# Editing a nanobody against an archaeal tRNA methyltransferase

The target was tRNA (cytidine(56)-2'-O)-methyltransferase from *Methanobrevibacter smithii*.

Target sequence: MMNVNVLRLDHRIGRDTRITTHVCLTSRAFGASKIYLSGEEDHKLMENVRDTADRWGGNFEIEYAKNYMGVINKWKDNGGKVVHLTMYGSQAHEIVSEVQKSSADILIVVGGAKVPGKVYKSADWNVSVTTQPHSEVSSLAVFQHLLMDGKEFDLEFENPVFEVIPTAHGKNVNIHDENR

Starting nanobody, numbered sequentially: EVQLVESGGGVVQPGGSLRLSCAASGFTIGLYLMYWYRQAAGIERELIASILRSGSTYYVDSVKGRFTISRDNSENTMYLQMNSLRAEDTGLYYCAKSNGLVPTSSGIDDDDSDVWGQGTLVTVSS

The predicted pose of the binder on its target:
Amino acid sequence: MMNVNVLRLDHRIGRDTRITTHVCLTSRAFGASKIYLSGEEDHKLMENVRDTADRWGGNFEIEYAKNYMGVINKWKDNGGKVVHLTMYGSQAHEIVSEVQKSSADILIVVGGAKVPGKVYKSADWNVSVTTQPHSEVSSLAVFQHLLMDGKEFDLEFENPVFEVIPTAHGKNVNIHDENR
Amino acid sequence: EVQLVESGGGVVQPGGSLRLSCAASGFTIGLYLMYWYRQAAGIERELIASILRSGSTYYVDSVKGRFTISRDNSENTMYLQMNSLRAEDTGLYYCAKSNGLVPTSSGIDDDDSDVWGQGTLVTVSS
Repeated sequence: MMNVNVLRLDHRIGRDTRITTHVCLTSRAFGASKIYLSGEEDHKLMENVRDTADRWGGNFEIEYAKNYMGVINKWKDNGGKVVHLTMYGSQAHEIVSEVQKSSADILIVVGGAKVPGKVYKSADWNVSVTTQPHSEVSSLAVFQHLLMDGKEFDLEFENPVFEVIPTAHGKNVNIHDENR
Repeated sequence: EVQLVESGGGVVQPGGSLRLSCAASGFTIGLYLMYWYRQAAGIERELIASILRSGSTYYVDSVKGRFTISRDNSENTMYLQMNSLRAEDTGLYYCAKSNGLVPTSSGIDDDDSDVWGQGTLVTVSS
């Protein structure tokens, strides 16, 4: 299974707190092992995401990276490949098999309002999830699902405090007192 | 009733040390993300340190290496050890308990209903 990390560009404290939180948690839920945040360094957001990962299990990591090109360059230097999610890119459905066949570890870059041309040039693929405007959260979720081929639904999150038990009618949450 | 009570503030010379305490009641302190914030006059509160349920700690750059957050679960108390104090460290220091990111039927709601103490004043002056 390829290793997937995410890089979120241009986070702004306050303005983007809710959307970036959802990017982090979507990244985790859909199989990424780590997210890098660039832009403003939002300590409260990062600690809340770490607390959630701690309570819901697994080993998801979050790191602030002032130098976003440094993250990209290091990833490529280590043999990884870069997918930039942008509405202007090649269609995800048409390109995802090529990404999977690379057998490389993947860094998914999701941008802010204005993404510099050097990000477009450095990406191995620039990929769109439909041609219509929507959200970096929905782009990320759909692309991760396509990339993981649905196997993210089988992921196990180690040592959770909270575990949802799928139930047709109602809410069923197992609380693991041994991990409290 | 969930309550947090800070103590240990006071007047200290630059270069000095203080130890702040945050006594918790109504919940088990070791089960929650806990914070220290400070507020200088005329400025918004800023997060300066935190400790996760797992025991992992975080510090902002301005205090890293000088301040140490810790807790004693048997005393249900969190601490902030402040060394090498500077004039810019002057302010009200608050401890806070995170209510965390709250699951909803459609995902997560970031609830800002964290529980706060009343604050303890630290004055660093010659």

All structures and binding outcomes here were computed rather than measured.

## Variant 1

Editing binder Arg53 to His in CDR2 and Ile108 to Gln in CDR3 sharply lowered predicted affinity. Arg53 had formed a salt bridge with target Asp54 and hydrogen bonds to the target backbone at Asp54 and Asn179, while Ile108 had rested against target Leu25. The variant could not be placed reliably on the target, and neither edit could be blamed alone. The starting design remained the current lead.

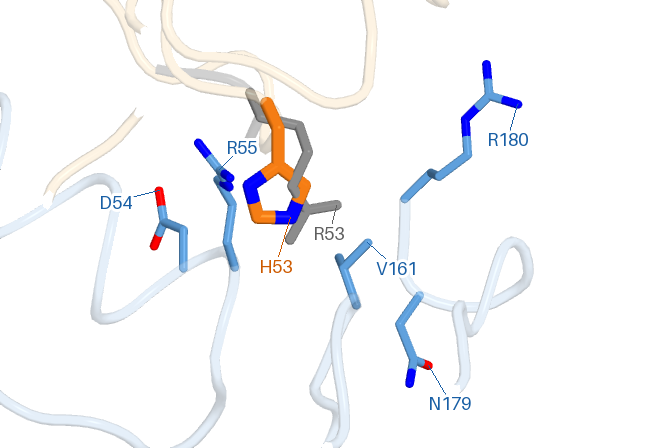
Binder Arg53 to His near target Asp54 and Asn179, with the old side chain gray, the new one orange and target residues blue. In every panel, a dashed line is a polar contact in that particular model; the text counts only contacts that most of the models share.

## Variant 2

Given Leu101 to Ser in CDR3, the binder was predicted to bind about as well as before. Leucine had contacted target Thr21 and Asn48, whereas serine hydrogen-bonded to target Asp51 and Thr52. The polar contacts may have offset the lost packing, and the edit was not kept.

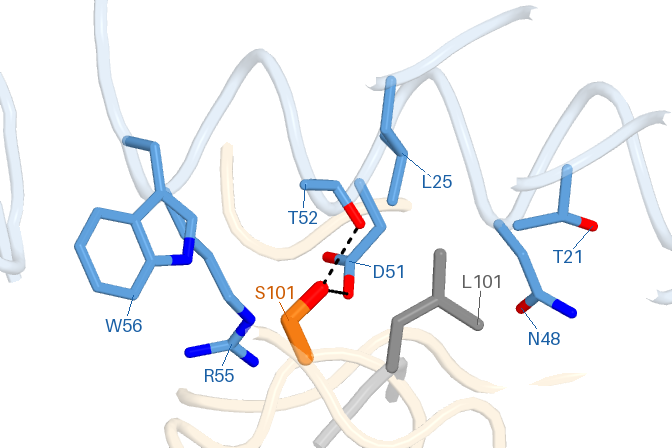
Binder Leu101 to Ser among target Thr21, Asn48, Asp51 and Thr52.

## Variant 3

Compared with the current lead, the binder carrying Leu52 to Tyr and Tyr58 to Asn showed a large loss of predicted affinity. In CDR2, Leu52 had lain against target Arg50 and Asp51, and Tyr58 against target His43 and Glu47, with a hydrogen bond to the histidine. No dependable model emerged to show which edit mattered, and both were discarded.

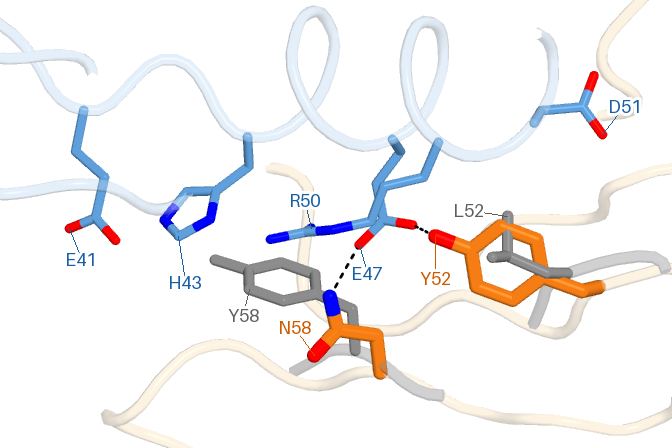
Binder Leu52 to Tyr and Tyr58 to Asn beside target His43, Glu47, Arg50 and Asp51.

## Variant 4

With Ser54 to Tyr in CDR2 and Asp112 to Gly in CDR3, the binder's affinity was expected to fall steeply. Ser54 had only grazed target Asp54, but Asp112 had formed a salt bridge with target Lys44. Losing that charge, loosening the loop or adding bulk could each have hurt, but the complex was too uncertain to tell. Neither edit was retained.

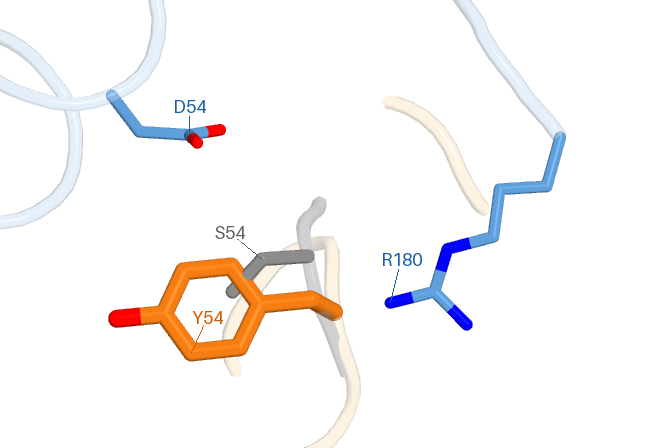
Binder Ser54 to Tyr near target Asp54 and Arg180.

## Variant 5

Editing binder Leu52 to Ile and Ile108 to Leu left predicted affinity essentially unchanged. Ile52 preserved the contacts with target Arg50 and Asp51. Leu108 still met target Leu25, and added contact with target Thr52 and a backbone hydrogen bond to target His22. Elsewhere, binder Tyr35 lost its hydrogen bond to target Asn48. Similar aliphatic side chains seemed acceptable at both sites, but the current lead stood.

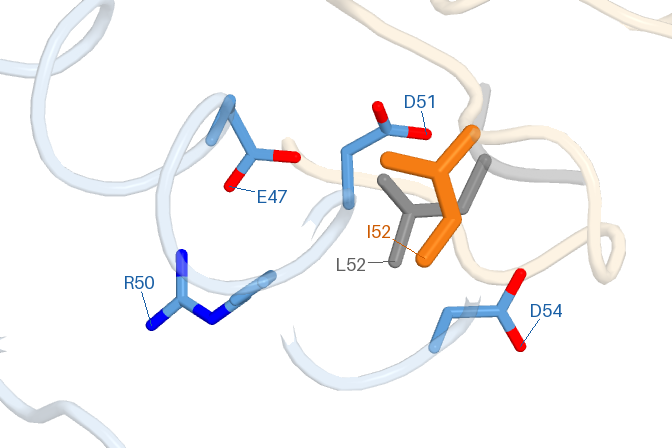
Binder Leu52 to Ile beside target Arg50 and Asp51.

## Variant 6

Given Leu52 to Phe and Asp109 to Glu, the binder was predicted to bind worse. Asp109 in CDR3 had made no consistent target contact, so suspicion fell on replacing the leucine beside target Arg50 and Asp51. Together with variant 3, this suggested that aromatic rings fitted poorly there, although neither variant isolated the ring or gave a trustworthy structure. The pair was dropped.

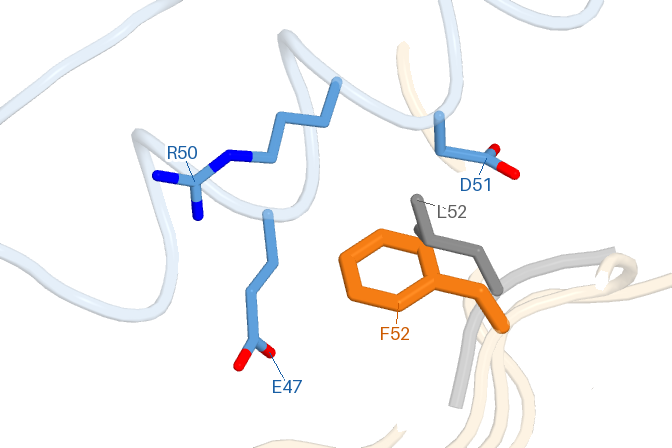
Binder Leu52 to Phe near target Glu47, Arg50 and Asp51.

## Variant 7

Relative to the current lead, the binder carrying only Arg53 to His showed a large loss of computed affinity. Its position on the target was unresolved, but histidine, shorter and mostly neutral, probably could not reproduce the salt bridge to target Asp54 or reach the backbone of target Asn179. This rejected edit was enough to account for variant 1, leaving the effect of Gln108 unknown.

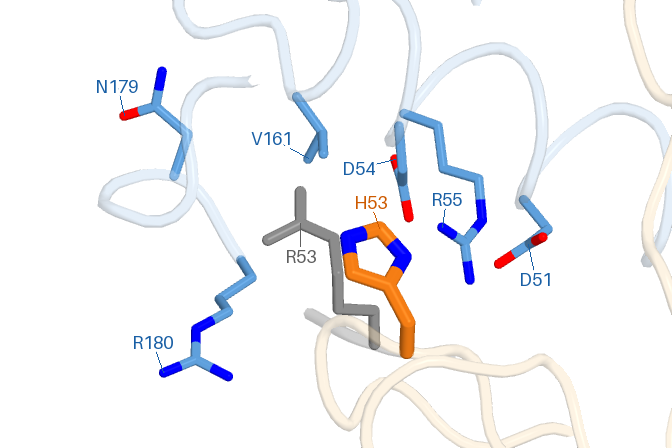
Binder Arg53 to His among target Asp54, Arg55, Asn179 and Arg180.

## Variant 8

With Leu31 to Gln in CDR1 and Pro103 to Leu in CDR3, the binder's affinity was expected to slip slightly. Gln31 kept the backbone hydrogen bond to target Arg55 but lost leucine's contact with target Arg180. Leu103 met target Trp56, as proline had. The small cost may have reflected that missing contact or the loss of binder Ser50's hydrogen bond to target Glu47. Neither edit was kept.

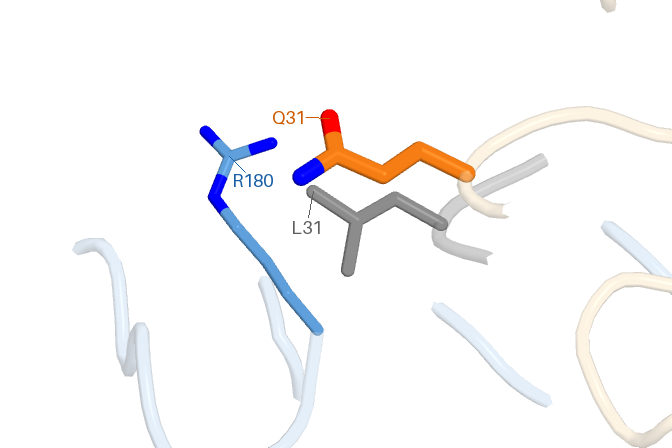
Binder Leu31 to Gln beside target Arg180.

## Variant 9

Editing binder Asp109 to Tyr made little difference to predicted affinity. The aspartate had lacked a stable partner, and tyrosine merely brushed target Arg18. Nearby, binder Ile108 gained a backbone hydrogen bond to that arginine, while binder Asp112 lost its salt bridge to target Lys44. Position 109 appeared peripheral, and the current lead stayed.

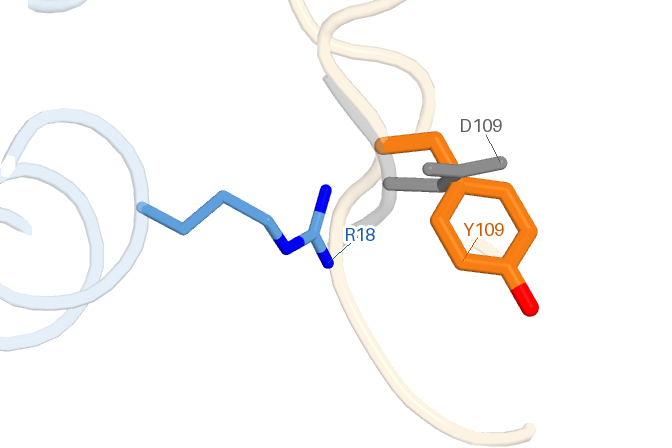
Binder Asp109 to Tyr near target Arg18.

## Variant 10

Given Tyr58 to Asn and Asp110 to Val, the binder was predicted to bind much as before. Asn58 gave up target His43 but hydrogen-bonded to target Glu47. In CDR3, Val110 exchanged the salt bridge with target Arg18 for a backbone hydrogen bond, stayed against that residue and also reached target Thr21. These trades seemed to balance and were not adopted. Tolerance of Asn58 here pointed toward Tyr52 as the problem in variant 3.

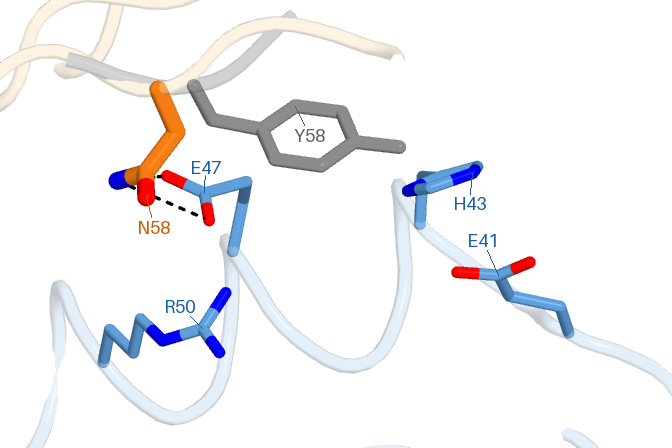
Binder Tyr58 to Asn beside target His43 and Glu47.

## Variant 11

Against the current lead, the binder carrying Leu31 to Gly and Ser54 to Asp showed a loss of predicted affinity. Glycine removed the side chain that had touched target Arg180, and the new aspartate may have repelled target Asp54. Without a reliable model of the complex, both explanations remained conjecture. The edits were set aside.

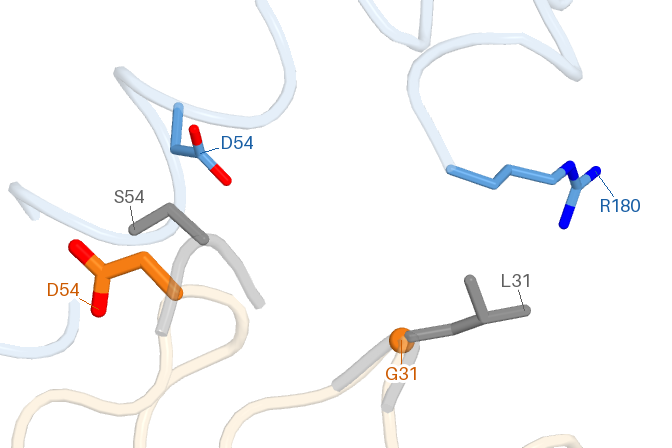
Binder Leu31 to Gly and Ser54 to Asp near target Asp54 and Arg180.

## Variant 12

With Tyr35 to Trp in CDR1 and Ser54 to Thr, the binder's affinity was expected to rise. Tyr35 had hydrogen-bonded to target Asn48, whereas the larger indole spread across target Lys44, Glu47 and Asn48. Even polar helix residues offer carbon-rich surfaces for a ring to cover. Thr54, like serine, scarcely reached target Asp54, making tryptophan the likelier contributor, though it was not tested alone. This variant became the current lead.

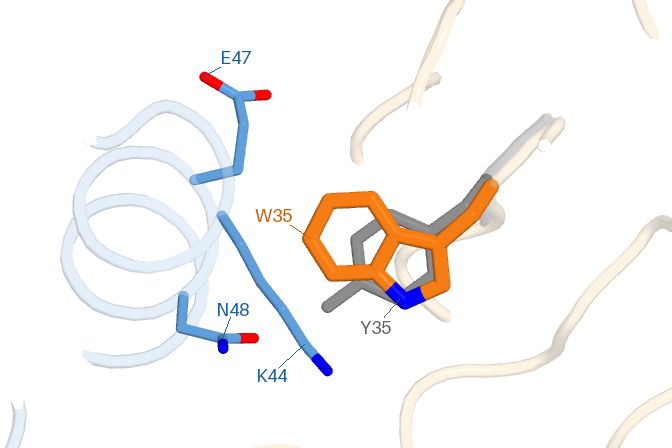
Binder Tyr35 to Trp beside target Lys44, Glu47 and Asn48.

## Variant 13

Editing binder Leu52 to Asp and Thr54 to Tyr lowered predicted affinity. Tyr54 lay against target Asp54 and hydrogen-bonded to it, but Asp52 replaced leucine's contact with target Asp51 with a negative charge near target Glu47. Binder Leu31, Leu33 and Trp35 also lost some packing. Repulsion from this acidic patch plausibly outweighed anything tyrosine offered, and both edits were abandoned.

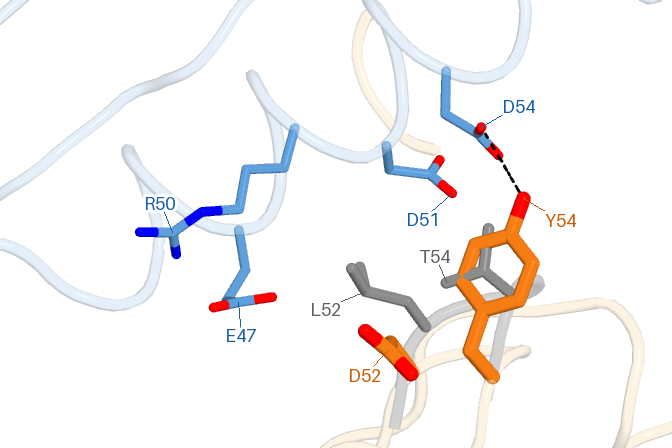
Binder Leu52 to Asp and Thr54 to Tyr near target Glu47, Asp51 and Asp54.

## Variant 14

Given Leu52 to Gln, the binder was predicted to bind better. Where leucine had leaned on target Asp51, glutamine hydrogen-bonded to both the backbone and side chain of target Glu47. A flexible, neutral amide apparently supplied bonds that leucine and isoleucine could not, without aspartate's charge or an aromatic ring's bulk. Gln52 joined Trp35 and Thr54 in the current lead.

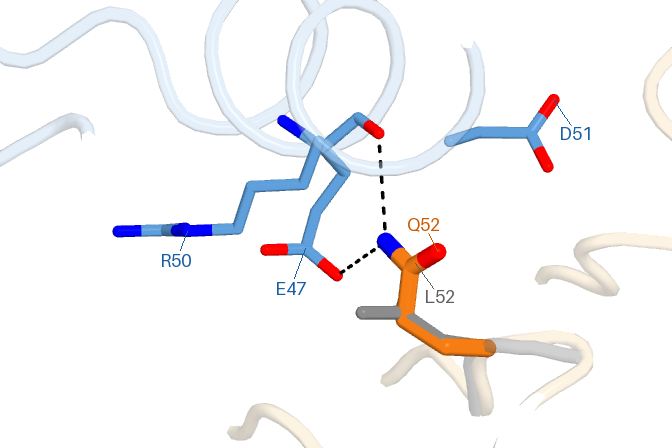
Binder Leu52 to Gln beside target Glu47, Arg50 and Asp51.

## Variant 15

Compared with the current lead, the binder carrying Tyr58 to Asn and Asp110 to Thr showed a gain in predicted affinity. Asn58 again traded target His43 for a hydrogen bond to target Glu47. Thr110 lost the salt bridge to target Arg18 but nestled against it and target Thr21. In the binder framework, Tyr37 gained a hydrogen bond to target Lys44 and Val60 regained contact with target His43, although Asp61 approached the like-charged target Glu41.

Both edits were kept. Because variant 10 differed at position 110 and also lacked the intervening edits, the gain could not be assigned to one residue.

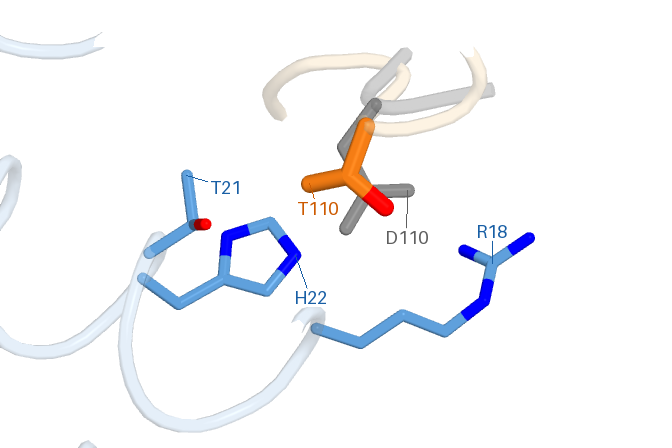
Binder Asp110 to Thr near target Arg18, Thr21 and His22.

## The resulting design and the target's preferences

Variant 15 was the best overall, with far better predicted binding than the start. It carried Tyr35 to Trp, Leu52 to Gln, Ser54 to Thr, Tyr58 to Asn and Asp110 to Thr.

Final sequence: EVQLVESGGGVVQPGGSLRLSCAASGFTIGLYLMWWYRQAAGIERELIASIQRTGSTNYVDSVKGRFTISRDNSENTMYLQMNSLRAEDTGLYYCAKSNGLVPTSSGIDTDDSDVWGQGTLVTVSS

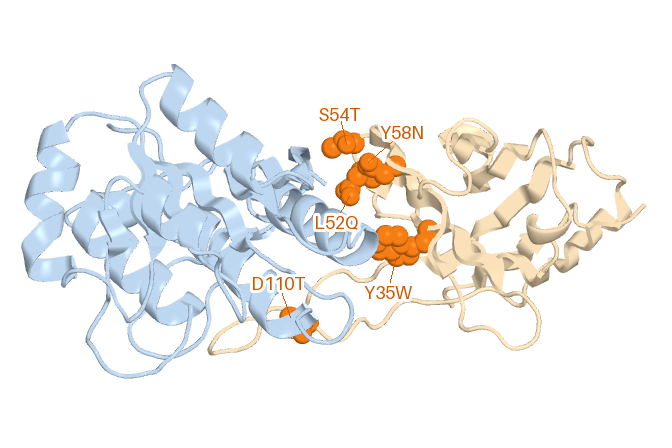
The final complex, with the target pale blue, the binder pale orange and side chains that differ from the start as orange spheres.

The predictions favored a binder that covered the target's helical face from His43 to Trp56. The clearest evidence supported arginine at binder position 53, paired with target Asp54, and glutamine at 52, bonded to target Glu47. Binder Ser50 and Asn58 offered that glutamate further neutral hydrogen-bond donors. Paired edits suggested a broad aromatic at 35, a small neutral residue at 54 and threonine at 110.

Around this core, binder Leu31, Leu33, Pro103 and Ile108 supplied nonpolar packing, while CDR3 aspartates met target Arg18 and Lys44. The predictions disfavored histidine at binder position 53 and, less certainly because the edits came in pairs, aromatic rings at 52, negative charge at 52 or 54, tyrosine at 54, and glycine at 31 or 112.